# Tuning a minibinder along one strand of an FBA_2 protein

A tyrosine flanked by two cysteines marks the binding site on this FBA_2 domain-containing protein from *Caenorhabditis tropicalis*. It sits just past the end of a short β-strand, with a proline, a phenylalanine and a valine in nearby loops.

Target sequence: MPRNQLICYCDPFSNSNSFLMVNQDILTVFSSARLTLDDLLMLNSRSTFLVNSTLTPKELNRFLKHWMKGSNPNLKYLKIQMNTDDVSEDAVLEGMDARKMMADEKRSVEILYDIAMEPSRETIRGGYDIKEGKATILLKNGDRTFCFEMFVWNLYNPT

Starting 81-residue minibinder: EKYLIKVSVRAENDELAEEVKKIFKDNGIYDITTSTKNGFQYIEAVLDSLDDALKVMLSVIKLWNKRPGEKDNQSLELIEL

At the start, the binder's strand 4 paired with the target through backbone hydrogen bonds to target R3, Q5, I7 and Y9. Alongside it, the binder's helix 2 covered target N4, L6, P12, F19 and V22.

All structures and binding effects here were computed, not measured. Each trial modified the best design so far, called the parent, and substitutions always refer to the binder.

## Trial 1: W64Q/K71W/Q74W

Predicted affinity decreased with W64Q/K71W/Q74W. On helix 2, position 64 traded packing against target N4 for a hydrogen bond to target Q24. The strand's new W74 met N4 instead, while loop residue W71 only grazed the target. Binder N65 and N73 lost hydrogen bonds to the target backbone, which may have outweighed the gains.

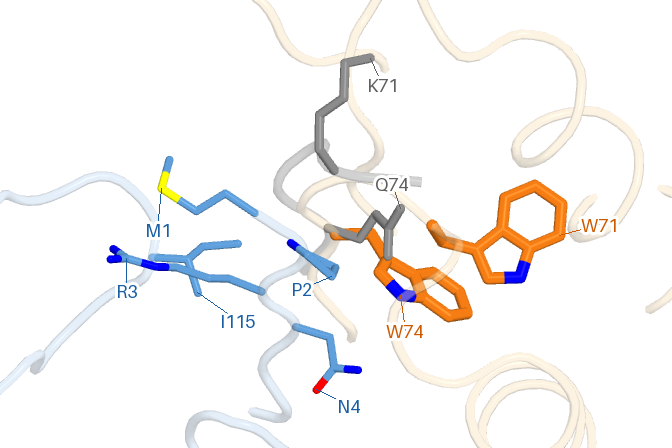
Q74W and K71W near target P2, R3 and N4, with old side chains gray, new ones orange and target residues blue. Each close-up shows one of several predicted models, with close polar atoms joined by dashes; only those that persist from model to model count as bonds in the text.

## Trial 2: K6R/Q74L/S75V

K6R/Q74L/S75V was predicted to improve binding and became the parent. In strand 4, L74 kept the backbone pairing, while V75 exchanged serine's hydrogen bond to target Q5 for nonpolar contact with target I115. Binder W64 also gained target P2 and R3. Strand 1's R6 made no lasting contact, so the strand 4 substitutions seem the likelier contributors, though none was isolated.

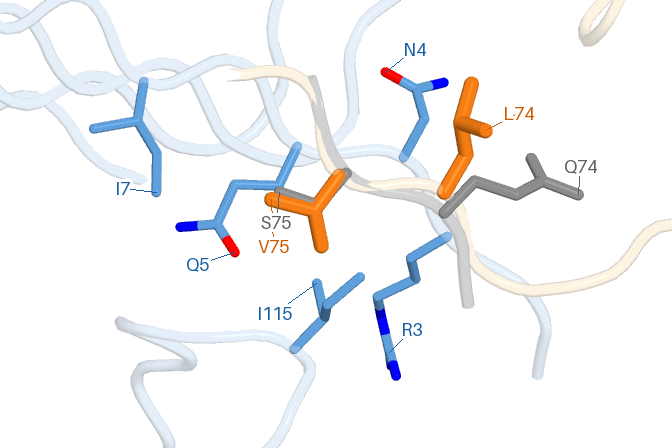
Q74L and S75V beside target R3, Q5 and I115.

## Trial 3: K71D

K71D lowered predicted affinity. The loop lysine had rested against target P2, whereas aspartate only brushed target R3. The shorter side chain apparently gave up packing without securing a salt bridge in return.

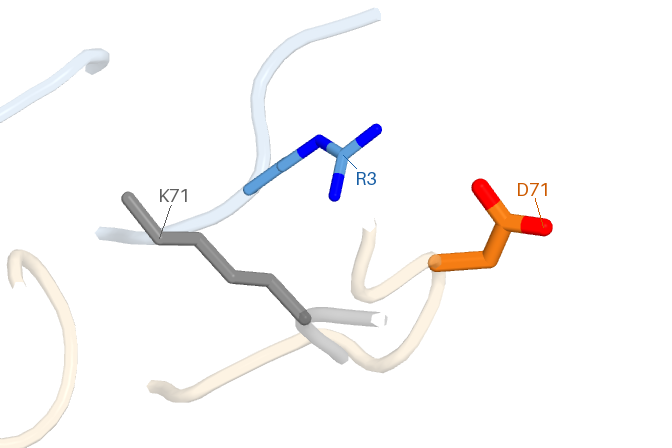
K71D near target R3, with the old binder overlaid on the new pose.

## Trial 4: K55F/K62W/L76Y

With K55F/K62W/L76Y, predicted affinity fell sharply. Neither new aromatic on helix 2 engaged the target steadily, and K62's contact with target V22 disappeared. In the strand, Y76 kept its backbone bonds and reached target L6. Any of these bulky additions could have contributed to the loss.

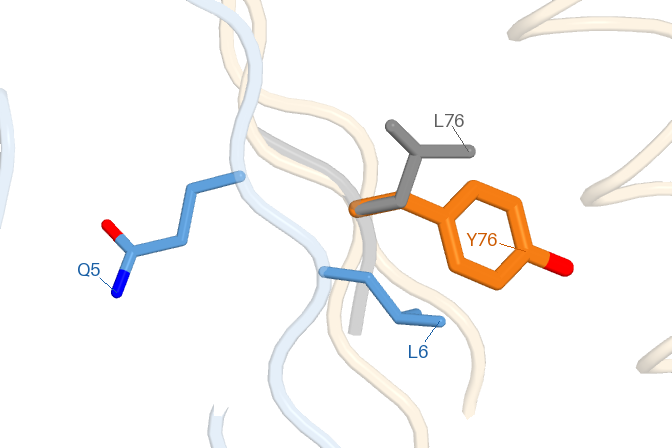
L76Y beside target Q5 and L6.

## Trial 5: L50H

L50H was predicted to impair binding. This helix 2 leucine had lain against target P12; histidine instead hydrogen-bonded to the backbone of target D11. Binder L54 and L58 lost target F19 and V22, respectively, suggesting that the polar bond came at the expense of hydrophobic packing.

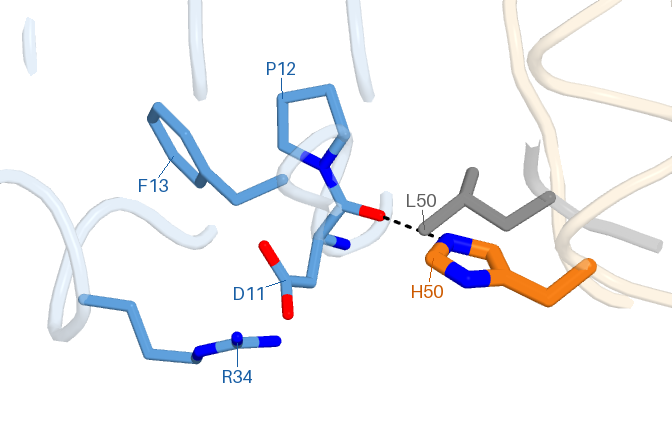
L50H among target D11, P12, F13 and R34.

## Trial 6: L74Y

A large decrease in predicted affinity followed L74Y. Tyrosine leaned against target N4, but the backbone bond to target R3 vanished, as did binder M57's contact with target L6. The ring may have been too bulky for this end of the paired strands.

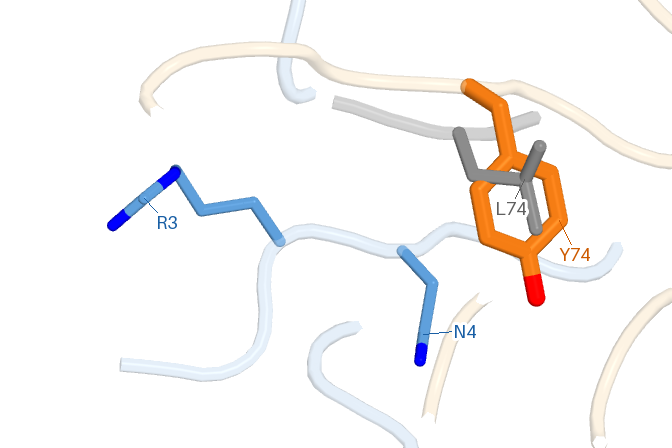
L74Y next to target R3 and N4.

## Trial 7: L50Q/I61W/L78F

L50Q/I61W/L78F was predicted to impair binding severely. Q50 left target P12 for a hydrogen bond to the target's D11 backbone, much as histidine had. The helix's W61 added target N4 and Q24, and the strand's F78 added target P12. Touching more of the target evidently did not ensure a better fit.

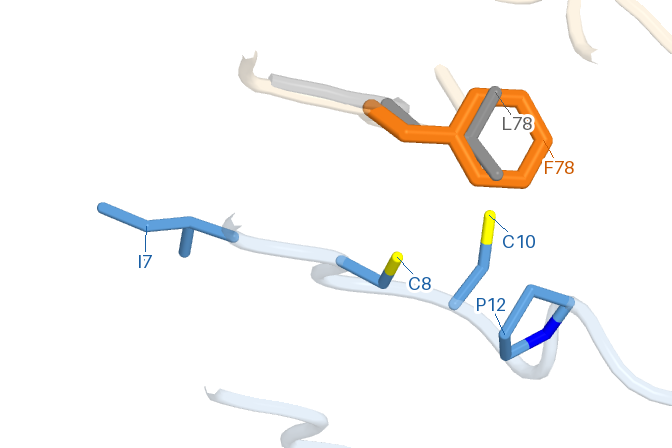
L78F beside target I7, C8, C10 and P12.

## Trial 8: L50F

Predicted affinity dropped steeply with L50F. Phenylalanine retained target P12 and reached target N15, but binder L54 lost target P12 and F19, and binder L58 lost target V22. The larger ring probably disturbed the seating of the helix.

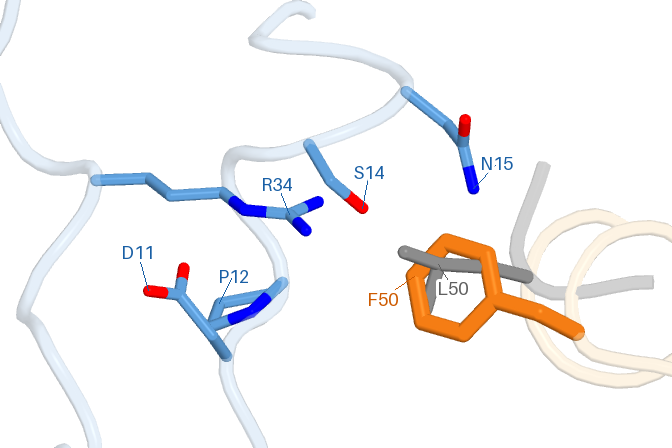
L50F near target D11, P12 and N15.

## Trial 9: Y3F/L54F/L74K

Y3F/L54F/L74K greatly decreased predicted affinity. Both phenylalanines kept their predecessors' target partners: C10 for strand 1's F3, and P12 and F19 for the helix's F54. K74 added a hydrogen bond to target N4. However, binder M57, L58 and W64 each lost packing, hinting again at a poorly seated helix.

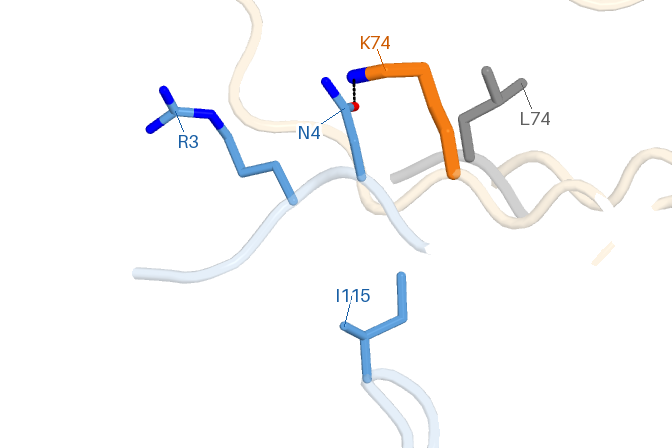
L74K with target R3, N4 and I115.

## Trial 10: K55R/L58M/L78A

For K55R/L58M/L78A, predicted affinity decreased drastically. In the parent, K55 had no stable partner, L58 covered target F19 and V22, and L78 covered target C8 and C10. Alanine would remove much of that last nonpolar contact, but the variant could not be placed reliably, leaving the cause uncertain.

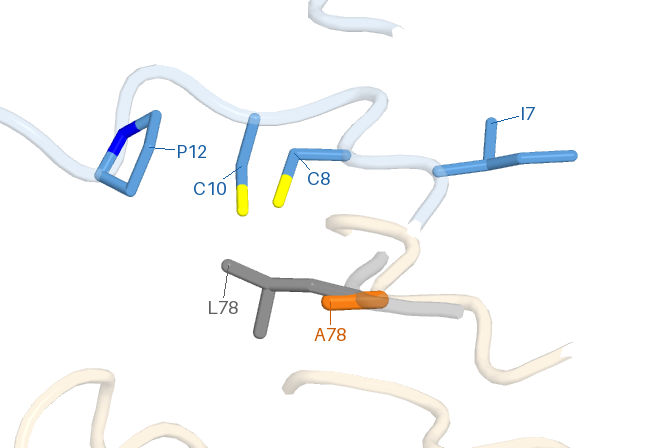
L78A with target I7, C8, C10 and P12.

## Trial 11: L74A

L74A was predicted to impair binding. Like tyrosine, alanine kept the backbone bond to target Q5 but lost the one to R3. Binder W64 also slipped from target P2 and R3. With both smaller and larger residues faring worse, leucine's intermediate size appeared to suit this spot.

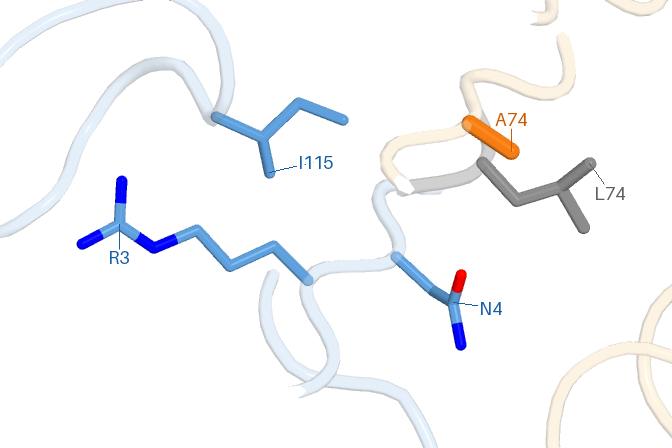
L74A near target R3, N4 and I115.

## Trial 12: D72W

Predicted affinity declined with D72W. Both the old and new loop residues merely skimmed the target around R3, so their own contacts explain little. The effect may have been indirect, since helix 2 gained contacts with target F19 and Q24 while losing others with P2, L6 and V22.

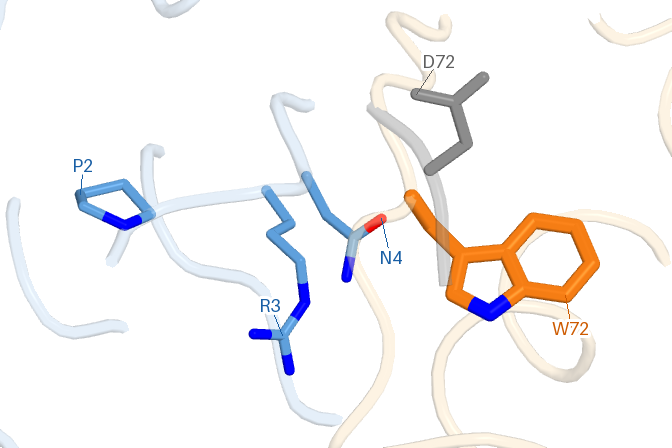
D72W beside target P2, R3 and N4.

## Trial 13: L50I

L50I left predicted affinity essentially unchanged, and the parent was retained. Isoleucine touched target P12 more lightly than leucine had, but other contacts held. An aliphatic side chain of the same size seemed to be tolerated.

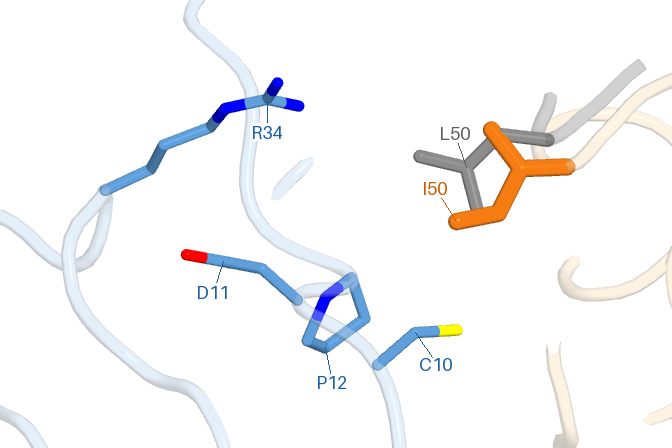
L50I near target C10, D11 and P12.

## Trial 14: D51S/L54Y/K62D

D51S/L54Y/K62D was predicted to impair binding heavily. On the parent's helix 2, D51 had grazed target S14, L54 had covered target P12 and F19, and K62 had met target V22. A hydroxyl and a short acid might suit those nonpolar surfaces poorly, but no trustworthy arrangement emerged to show it.

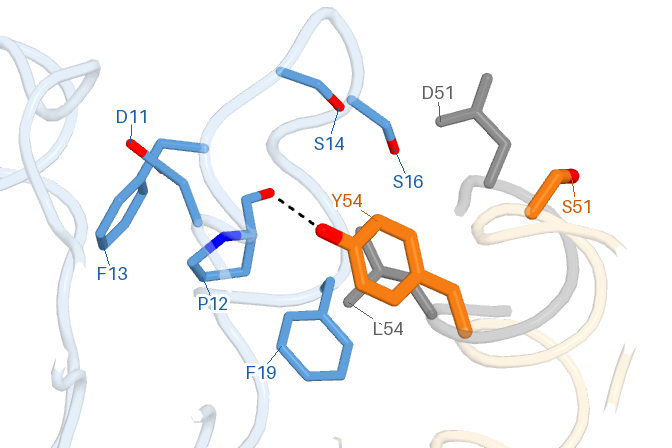
L54Y and D51S around target P12, S14 and F19.

## Trial 15: W64H

Predicted affinity increased with W64H, which was carried into the new parent. Histidine gave up tryptophan's contact with target P2, but stayed against target R3 and N4 and added a hydrogen bond to N4. Its helix neighbor N65 also bonded to N4. A compact polar ring plausibly matched that asparagine's amide better.

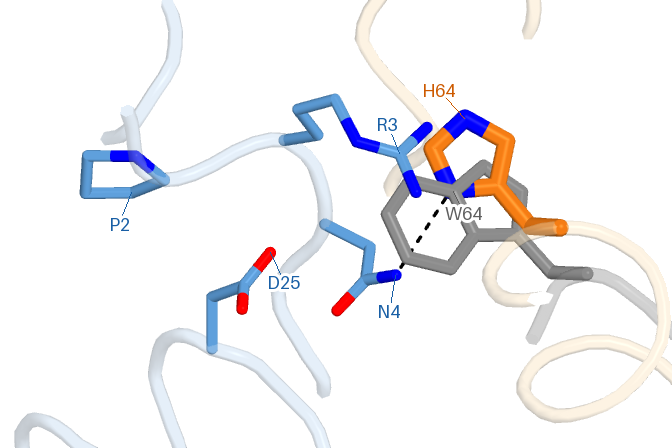
W64H among target P2, R3, N4 and D25.

## Trial 16: Y3D/E70D/L74Y

Y3D/E70D/L74Y sharply reduced predicted affinity. The parent's Y3 had covered target C10, its loop E70 had skimmed target R3, and L74 had paired with the target backbone. The new complex was too uncertain to interpret, although L74Y alone had already been costly in the previous parent.

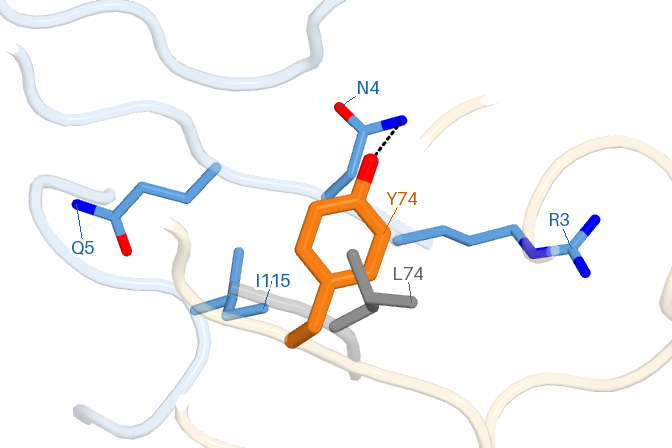
L74Y with target R3, N4, Q5 and I115.

## Trial 17: H64D/R67E/I79V

H64D/R67E/I79V was predicted to impair binding greatly. Aspartate lost histidine's hold on target R3 and N4, despite carrying a charge opposite to the arginine's. Loop position 67 still had no steady partner, and the strand's V79 kept target Y9, making H64D the likeliest, though unproven, cause.

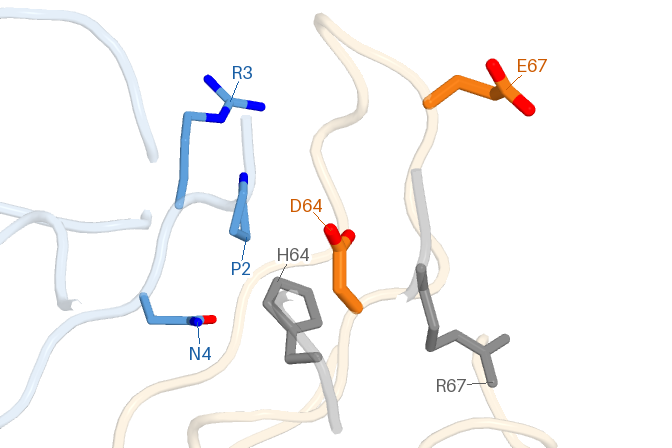
H64D and R67E with target P2, R3 and N4.

## Trial 18: L76W

L76W brought a steep decrease in predicted affinity. Tryptophan preserved the strand pairing and contact with target L6, and extended to target Q24. Yet binder L50 and L54 both lost target P12, as though the large ring had wedged the helix out of position.

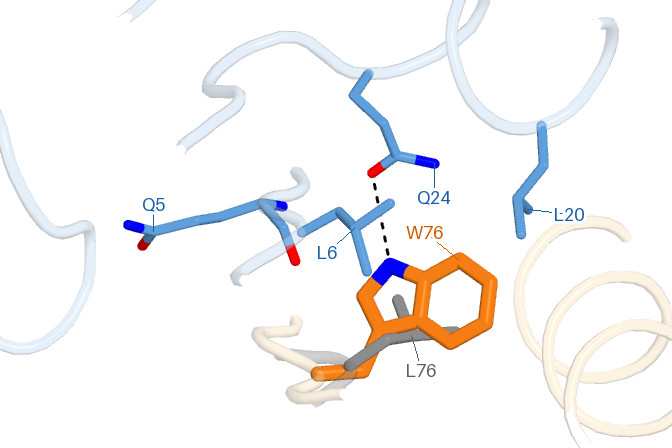
L76W among target Q5, L6, L20 and Q24.

## Trial 19: I61M/R67W/E77L

Predicted affinity went down with I61M/R67W/E77L. The helix's M61 kept target Q24 and added N4, while loop residue W67 found no lasting partner. In the strand, L77 still touched target Y9 but lost glutamate's hydrogen bond to it and the contact with target I7, a possible source of the decline.

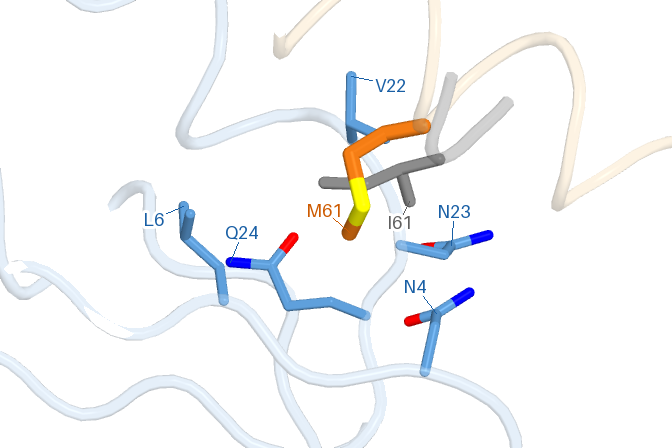
I61M near target N4, V22 and Q24.

## What this target wants from a binder

The best design came from trial 15 and carried K6R/W64H/Q74L/S75V. Its predicted affinity was far above the starting design's, and its interface was modelled with confidence.

Final sequence: EKYLIRVSVRAENDELAEEVKKIFKDNGIYDITTSTKNGFQYIEAVLDSLDDALKVMLSVIKLHNKRPGEKDNLVLELIEL

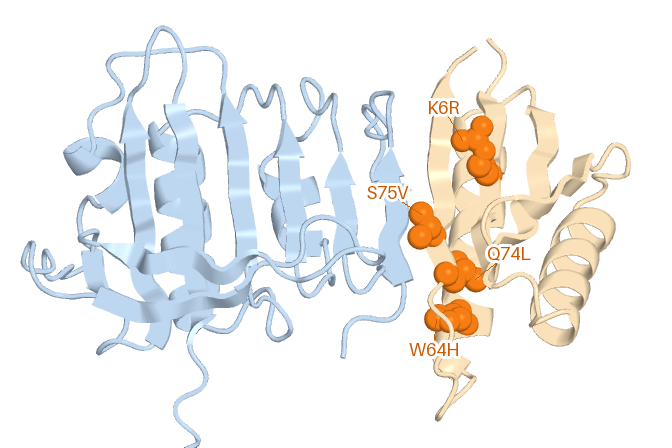
The final complex, with the target pale blue, the binder pale orange and side chains changed from the start as orange spheres.

The predictions favor a binder strand that pairs with target R3 through Y9, with leucines at binder positions 74, 76 and 78. Between them, V75 and E77 lay against target I7, and E77 hydrogen-bonded to target Y9. Binder I79 also covered that tyrosine, while Y3 and E80 met target C10.

On helix 2, they favor moderate nonpolar side chains: leucine or isoleucine at 50, with L54, M57 and L58 retained over target P12, F19, L6 and V22. At 64 they favor histidine, which joined N65 in hydrogen bonding to target N4.

The clearest things to avoid are aromatic rings at binder positions 50, 74 and 76, alanine at 74, and the loop substitutions K71D and D72W. Evidence at other positions is weaker because those substitutions came in groups. Overall, the predictions favor side chains that let strand and helix sit against the target together, since new contacts often came with larger apparent costs elsewhere.